An antibody Fv against bacterial ribosomal protein bS20

The starting design is an antibody Fv set against two helical stretches of bS20, a protein of the bacterial small ribosomal subunit. All structures and binding outcomes here are computational predictions, not measurements.

Target: MAHHKSAIKRIRTSEAARLRNRNNRSRMKTALKKWRDLIEEGKLEEAKLAFPKLMSHIMSLPAKGTLKKQTASRKISRLAVELQKAFASAQSQPTA

Starting design: VH: EVQLVESGGGLVQPKGSLKLSCAASGFDFSDRRMNWVRQAPGKGLEWVARIGNKPQNYVTYYADSVKDRFTISRDDSQSMLYLQMNNLKTEDTAMYYCVRGSFSYWGQGTSVTVSS VL: DIQMTQSPASLSASVGETVTITCRASGNIGDRLAWFQQKQGKSPQLLVYNADFLEDGVPSRFSGSGSGTQYSLKINSLQPEDFGSYYCQHSDLITATFGGGTKLEIK

Modelled complex:
Amino acid sequence: MAHHKSAIKRIRTSEAARLRNRNNRSRMKTALKKWRDLIEEGKLEEAKLAFPKLMSHIMSLPAKGTLKKQTASRKISRLAVELQKAFASAQSQPTA
Amino acid sequence: EVQLVESGGGLVQPKGSLKLSCAASGFDFSDRRMNWVRQAPGKGLEWVARIGNKPQNYVTYYADSVKDRFTISRDDSQSMLYLQMNNLKTEDTAMYYCVRGSFSYWGQGTSVTVSS
Amino acid sequence: DIQMTQSPASLSASVGETVTITCRASGNIGDRLAWFQQKQGKSPQLLVYNADFLEDGVPSRFSGSGSGTQYSLKINSLQPEDFGSYYCQHSDLITATFGGGTKLEIK
Repeated sequence: MAHHKSAIKRIRTSEAARLRNRNNRSRMKTALKKWRDLIEEGKLEEAKLAFPKLMSHIMSLPAKGTLKKQTASRKISRLAVELQKAFASAQSQPTA
Repeated sequence: EVQLVESGGGLVQPKGSLKLSCAASGFDFSDRRMNWVRQAPGKGLEWVARIGNKPQNYVTYYADSVKDRFTISRDDSQSMLYLQMNNLKTEDTAMYYCVRGSFSYWGQGTSVTVSS
Repeated sequence: DIQMTQSPASLSASVGETVTITCRASGNIGDRLAWFQQKQGKSPQLLVYNADFLEDGVPSRFSGSGSGTQYSLKINSLQPEDFGSYYCQHSDLITATFGGGTKLEIK
């Protein structure tokens, strides 16, 4: 009886973690897509202002078990380079 | 649902002109950059032109192959994108796609044939 | 201007195989690279953006990778519906450039 109840608890705990990680990954994808849209729409100042919140979101995922720390850091680094290059391109853009 | 519907394609002689239209619906058109992309028969994709939104002062960019011959424009009050094509050449023969700024949404295309 | 060199131009593979398509940029594009699928007679559809982010609704057997000037699209466990053409694309705030395409034929 006690061993059976422990097995049931482990199954329920593992299932809850799976659902939580799926939801966290979905929220990250939504946030990344919204941020990407700002870059693509030329709203670079809005993208710059939104970036710290996006970084905080991505960096919160390793503690939740959704991503490895190295994976989160690599994603942030690539996005930071993306933002930097977007601003560099805009500085060479003629207005008239 | 996001929809982009192109029209205005057809058969035209070299050095002629044609104006393409794209009717947009299902999103805030004024908030998006817009593109034209073309595909010659049996060939790959070629980006043609881009127009910014109002905050970007409707800035335009063109591929070198169409610069000074094509003009991209938009009417935000009617949610319409346009491509005015002048001095057409046989190499302009293609399917022309209306594409939203993130390239996530594409129209079905309108066919342009430039032939004697 | 950035040029995109895509290889191979055509590829034949069997269902269940893993295939890789590559794209080389003439300069560093900072992971601003996308992959598109185009089935015959249809408009292109976005598969991957920012080098390795999968678009919503795209099967997980698709994955993108790479950095700098070298990028790849990998299709694990190829399915019959994966037949068609594939294009890489670089896009910045000024222009966009497509690779030459890869026609994927299923044996």

Numbering runs sequentially along each chain. The heavy chain meets a largely acidic helix end, where heavy-chain Arg32 and Arg33 pair with target Asp37 and Glu40. The light chain covers a more basic surface: light-chain Asp31 and Asp52 both pair with target Arg78, while light-chain Arg32 reaches target Glu82. Each variant is compared with the template, the best design so far.

The first variant is light-chain p.Phe53Tyr, at a CDR-L2 ring resting on target Leu32 and Lys75. Predicted affinity is essentially unchanged, and the template stays. The tyrosine keeps Leu32, but the pose shifts, the Lys75 contact goes, and light-chain Asp52 loses target Arg78. The hydroxyl appears to add nothing.

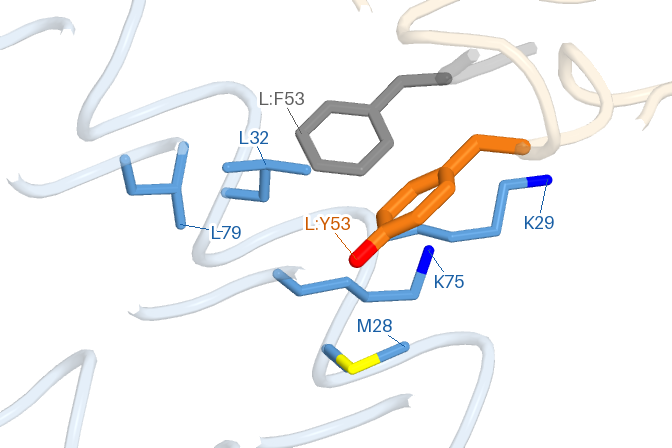
Light-chain p.Phe53Tyr near target Leu32 and Lys75, with the old side chain gray, the new one orange and target residues blue. Only one of the repeated predictions is pictured each time, with dashes for its possible hydrogen bonds; some don't hold up in repeat predictions, and the text doesn't count them.

Heavy-chain p.Arg32Tyr and p.Arg33Lys together change the CDR-H1 arginines that engage target Asp37, Glu40 and Glu41. The pair is predicted to destabilize the complex and is dropped. No reliable pose emerges. Tyrosine removes a charge and lysine offers fewer hydrogen bonds, so either could weaken the hold on this acidic patch.

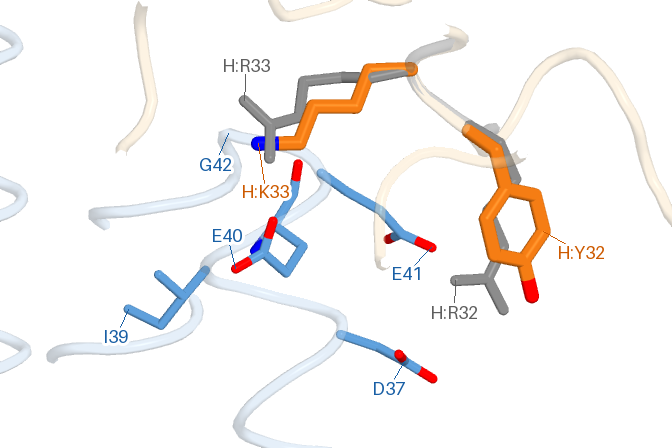
Heavy-chain p.Arg32Tyr and p.Arg33Lys, laid onto the template pose beside target Asp37, Glu40 and Glu41.

Heavy-chain p.Asp31Trp replaces an aspartate that pairs with target Lys43 but lies near the like-charged Glu41. Predicted affinity decreases, so the aspartate stays. The Fv cannot be placed with confidence; perhaps the indole is too large for this spot.

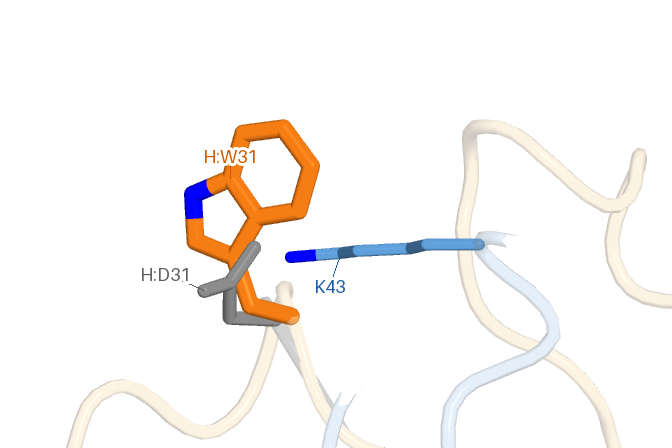
Heavy-chain p.Asp31Trp, laid onto the template pose near target Lys43.

Light-chain p.Tyr49Pro alters a framework residue lying against target Arg36. Predicted binding holds about level, leaving the template in place. Proline makes no consistent contact, and the shifted pose loses several salt bridges while light-chain Phe53 gains target Lys29. The contacts do not explain why this costs so little.

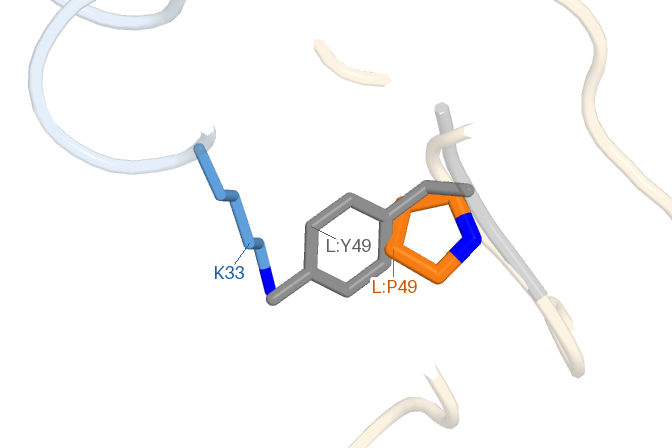
Light-chain p.Tyr49Pro near target Lys33, with the old binder laid onto the new pose.

In CDR-H3, heavy-chain p.Gly101Arg adds a side chain where glycine just grazes target Glu40. It is predicted to diminish binding and is not kept. No trustworthy pose results. Despite the nearby acid, the loop may need glycine's small size or backbone freedom.

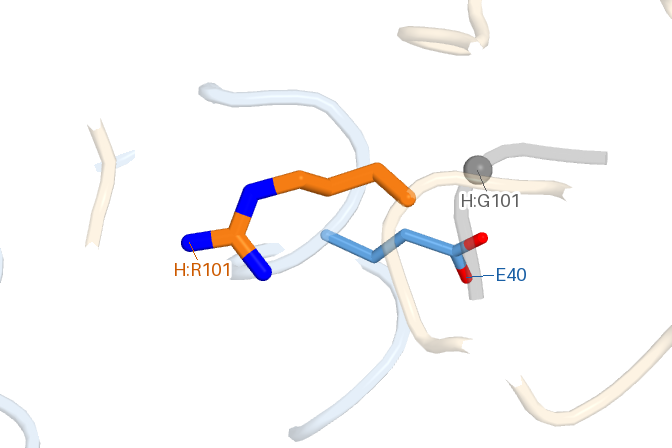
Heavy-chain p.Gly101Arg beside target Glu40.

Light-chain p.Ala51Val and p.Leu93His come next. The alanine has no stable contact, and the CDR-L3 leucine sits on target Ala86. Predicted affinity increases greatly, and this becomes the template. Val51 packs against target Arg78, while His93 hydrogen-bonds to target Glu82 and lies over Lys85 and Ala86. Light-chain Asp52 gains a backbone hydrogen bond with target Lys75, though light-chain Glu55 loses target Lys33. A closer fit along this helix probably accounts for the gain, but neither replacement can be credited alone.

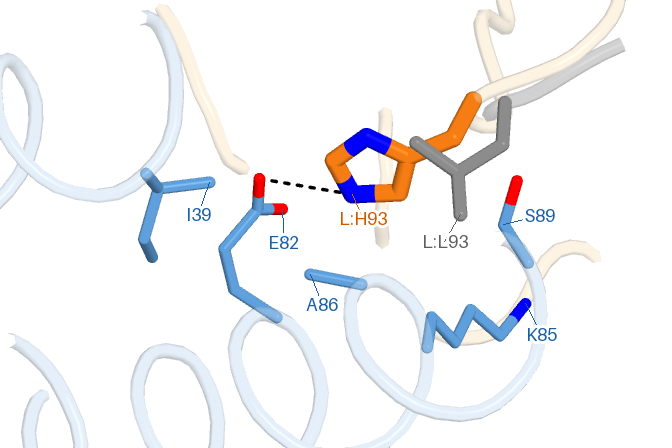
Light-chain p.Leu93His near target Glu82, Lys85 and Ala86, with the old binder laid onto the new pose.

Heavy-chain p.Asp31Tyr and p.Arg33Leu replace the aspartate, now against target Glu41, and the arginine paired with target Glu40. Together they are predicted to diminish binding, and both are discarded. Tyr31 packs on target Glu41 and Lys43, and Leu33 on Glu40. Packing and new polar contacts elsewhere seemingly cannot offset the lost salt bridge, although bulk at position 31 may also count.

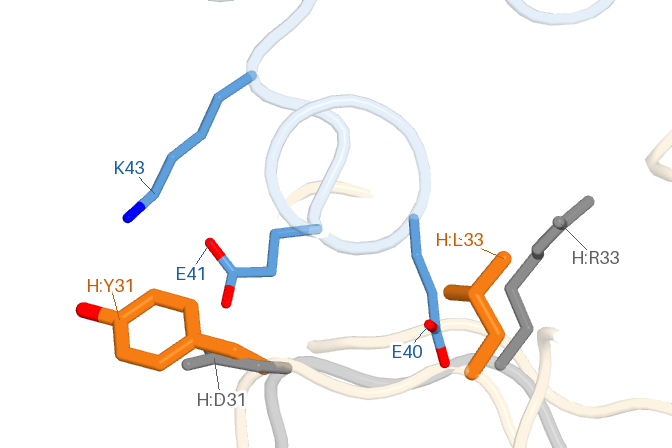
Heavy-chain p.Asp31Tyr and p.Arg33Leu with target Glu40, Glu41 and Lys43.

Light-chain p.Tyr49Trp and p.Phe53Pro change the ring on target Arg36 and the ring on target Leu32, Lys75 and Leu79. This variant is predicted to destabilize the complex and is set aside. Trp49 spreads over target Leu32, Lys33 and Arg36, but Pro53 only brushes Lys29, and light-chain Asp52 loses its backbone hydrogen bond. Vacating the hydrophobic patch around target Leu79 is a plausible cost.

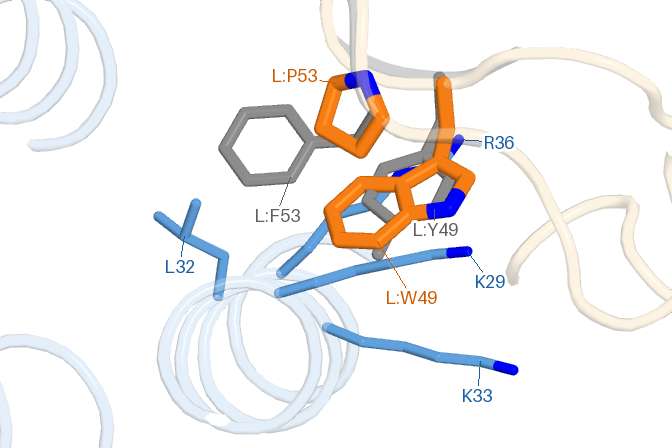
Light-chain p.Tyr49Trp and p.Phe53Pro near target Lys29, Leu32, Lys33 and Arg36, with the old binder laid onto the new pose.

Heavy-chain p.Asn53Arg replaces a hydrogen-bond partner of the target Glu41 backbone, and light-chain p.Asn50Lys a residue skimming target Arg78 and Glu82. Predicted affinity barely moves, and the template stands. Arg53 keeps the hydrogen bond and adds packing, while Lys50 forms a salt bridge with target Glu82. The pose shifts, so the new contacts may merely offset those lost.

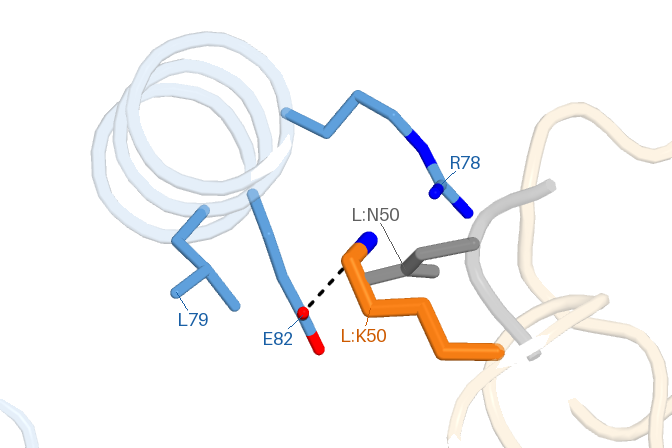
Light-chain p.Asn50Lys among target Arg78, Leu79 and Glu82.

Heavy-chain p.Asp31Arg reverses the charge beside target Glu41, while light-chain p.Val51Ser changes the valine on target Arg78. Predicted affinity decreases sharply, and neither is retained. With no dependable pose, the cause is uncertain. Serine may give up useful packing, and arginine, like tryptophan and tyrosine before it, may be too large at heavy-chain position 31.

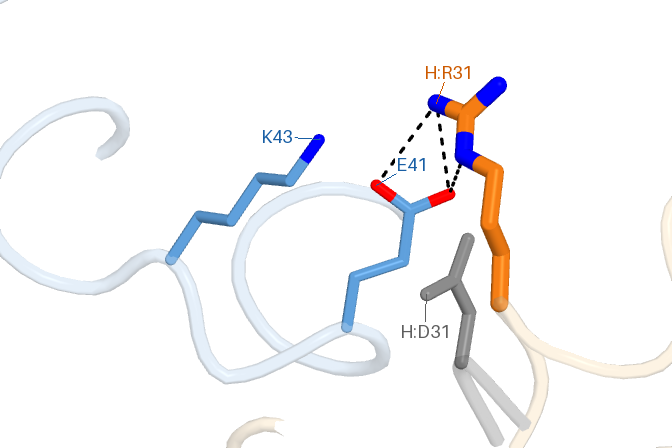
Heavy-chain p.Asp31Arg near target Glu41 and Lys43.

Light-chain p.Asp31Asn neutralizes a partner of target Arg78, and light-chain p.Phe53Trp enlarges the ring on target Leu32, Lys75 and Leu79. The combination is predicted to destabilize the complex severely and is dropped. It yields no convincing pose. The missing charge, crowding by the indole, or both could be responsible.

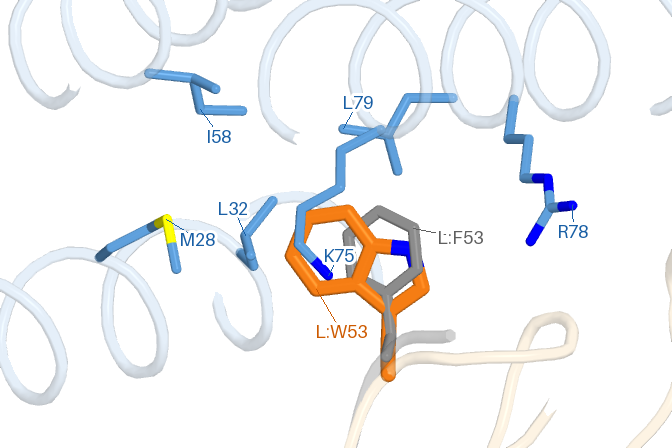
Light-chain p.Phe53Trp near target Leu32, Lys75, Arg78 and Leu79.

Light-chain p.Val51Ala restores the original alanine beside target Arg78, and light-chain p.His93Tyr replaces the histidine on target Glu82, Lys85 and Ala86. The pair is predicted to diminish binding, so valine and histidine stay. In a shifted pose, Ala51 loses its contact, while Tyr93 keeps the Glu82 hydrogen bond and trades Lys85 for target Ile39. That hydrogen bond alone is apparently not enough.

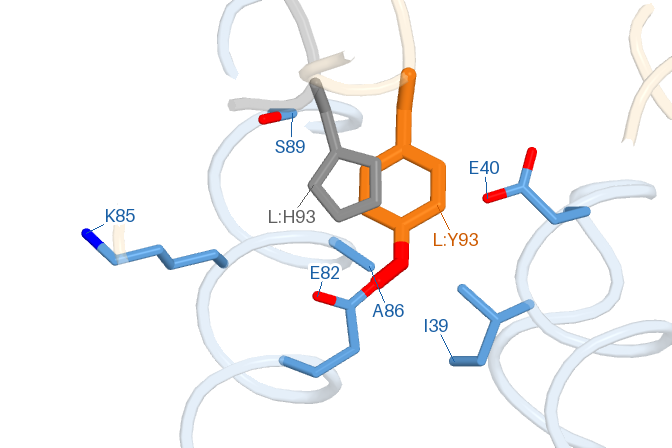
Light-chain p.His93Tyr among target Ile39, Glu82, Lys85 and Ala86.

Light-chain p.Tyr49Phe removes the hydroxyl from the ring on target Arg36, and light-chain p.Asp52Lys replaces the aspartate bridging target Lys75 and Arg78. Predicted affinity falls steeply, and the template is unchanged. No pose is reliable. Since position 49 tolerated even proline earlier, the likelier cause is a positive charge facing basic residues.

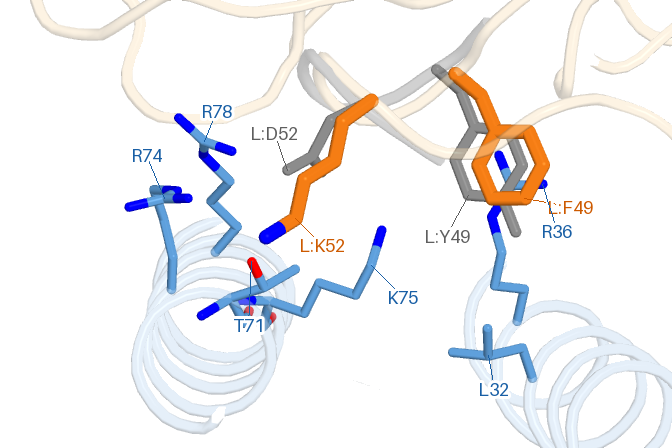
Light-chain p.Asp52Lys and p.Tyr49Phe, laid onto the template pose near target Arg36, Lys75 and Arg78.

Heavy-chain p.Pro55Ile changes a CDR-H2 proline in only marginal contact with target Glu41. It is predicted to boost binding and becomes the template. Isoleucine packs on target Gly42 and Lys43, and heavy-chain Gln56 regains contact with Gly42. The branched side chain probably covers this target loop better than the compact proline ring does.

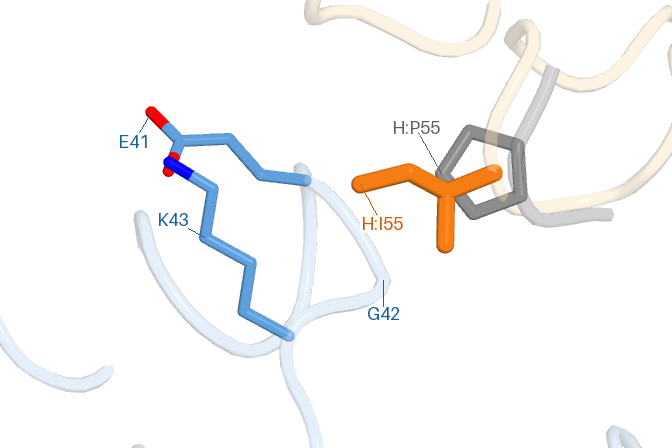
Heavy-chain p.Pro55Ile beside target Glu41, Gly42 and Lys43.

Heavy-chain p.Ser102Arg replaces a serine with a backbone hydrogen bond to target Glu40, and light-chain p.Arg32Gln an arginine that pairs with target Glu82 and touches Lys85. The two are predicted to stabilize the complex and are carried forward. Arg102 packs on target Glu40 and Arg36, despite the latter's like charge. Gln32 gives up the salt bridge but hydrogen-bonds to the target Arg78 backbone and lies along Val81, Glu82 and Lys85. Broader packing may outweigh the less favorable charges, though the two contributions cannot be separated.

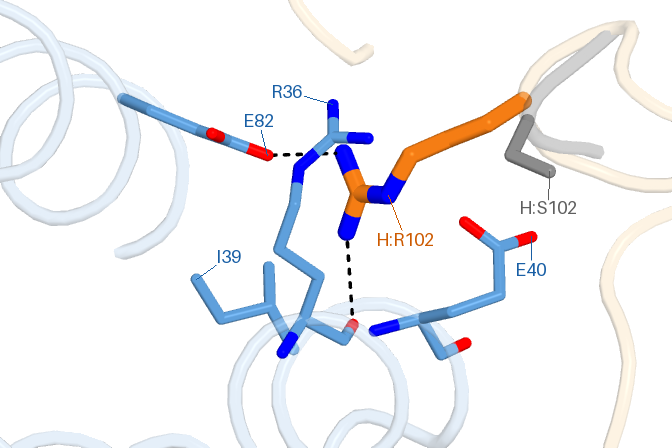
Heavy-chain p.Ser102Arg near target Arg36 and Glu40.

That variant is the best overall, with a confidently modelled interface and predicted binding far above the start. It carries heavy-chain p.Pro55Ile and p.Ser102Arg, and light-chain p.Arg32Gln, p.Ala51Val and p.Leu93His.

Final design: VH: EVQLVESGGGLVQPKGSLKLSCAASGFDFSDRRMNWVRQAPGKGLEWVARIGNKIQNYVTYYADSVKDRFTISRDDSQSMLYLQMNNLKTEDTAMYYCVRGRFSYWGQGTSVTVSS VL: DIQMTQSPASLSASVGETVTITCRASGNIGDQLAWFQQKQGKSPQLLVYNVDFLEDGVPSRFSGSGSGTQYSLKINSLQPEDFGSYYCQHSDHITATFGGGTKLEIK

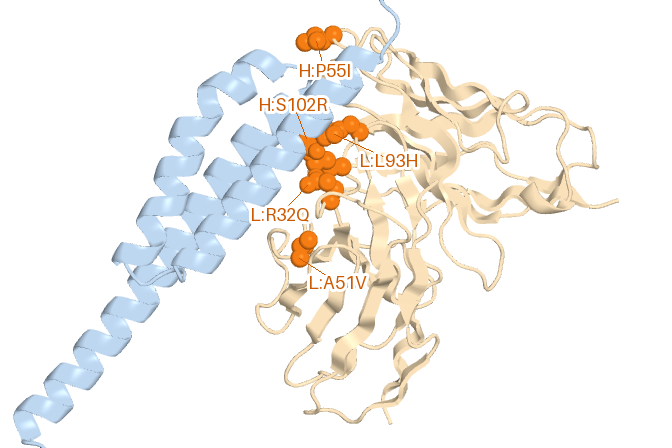
The final complex, with the target pale blue, the binder pale orange and side chains that differ from the start as orange spheres.

The predictions favor a binder that matches both charged patches and packs closely around them. On the light chain, that means Asp31 and Asp52 facing target Arg78 and Lys75, a ring like Phe53 on target Leu32 and Leu79, and a small branched residue like Val51 against target Arg78. Polar side chains that also pack, light-chain Gln32 and His93, suit the target helix from Val81 to Ala86. On the heavy chain, they favor Arg32 and Arg33 at target Asp37 and Glu40, a long side chain like Arg102 across target Arg36 and Glu40, and an aliphatic one like Ile55 on the target's Gly42 loop. Much of this rests on paired replacements, so only the isoleucine's gain is isolated.

The predictions disfavor large residues at heavy-chain 31 and 101 and, less certainly, proline or tryptophan at light-chain 53 and removal of the light-chain acids or the CDR-H1 arginines. An extra salt bridge does not by itself assure better predicted binding.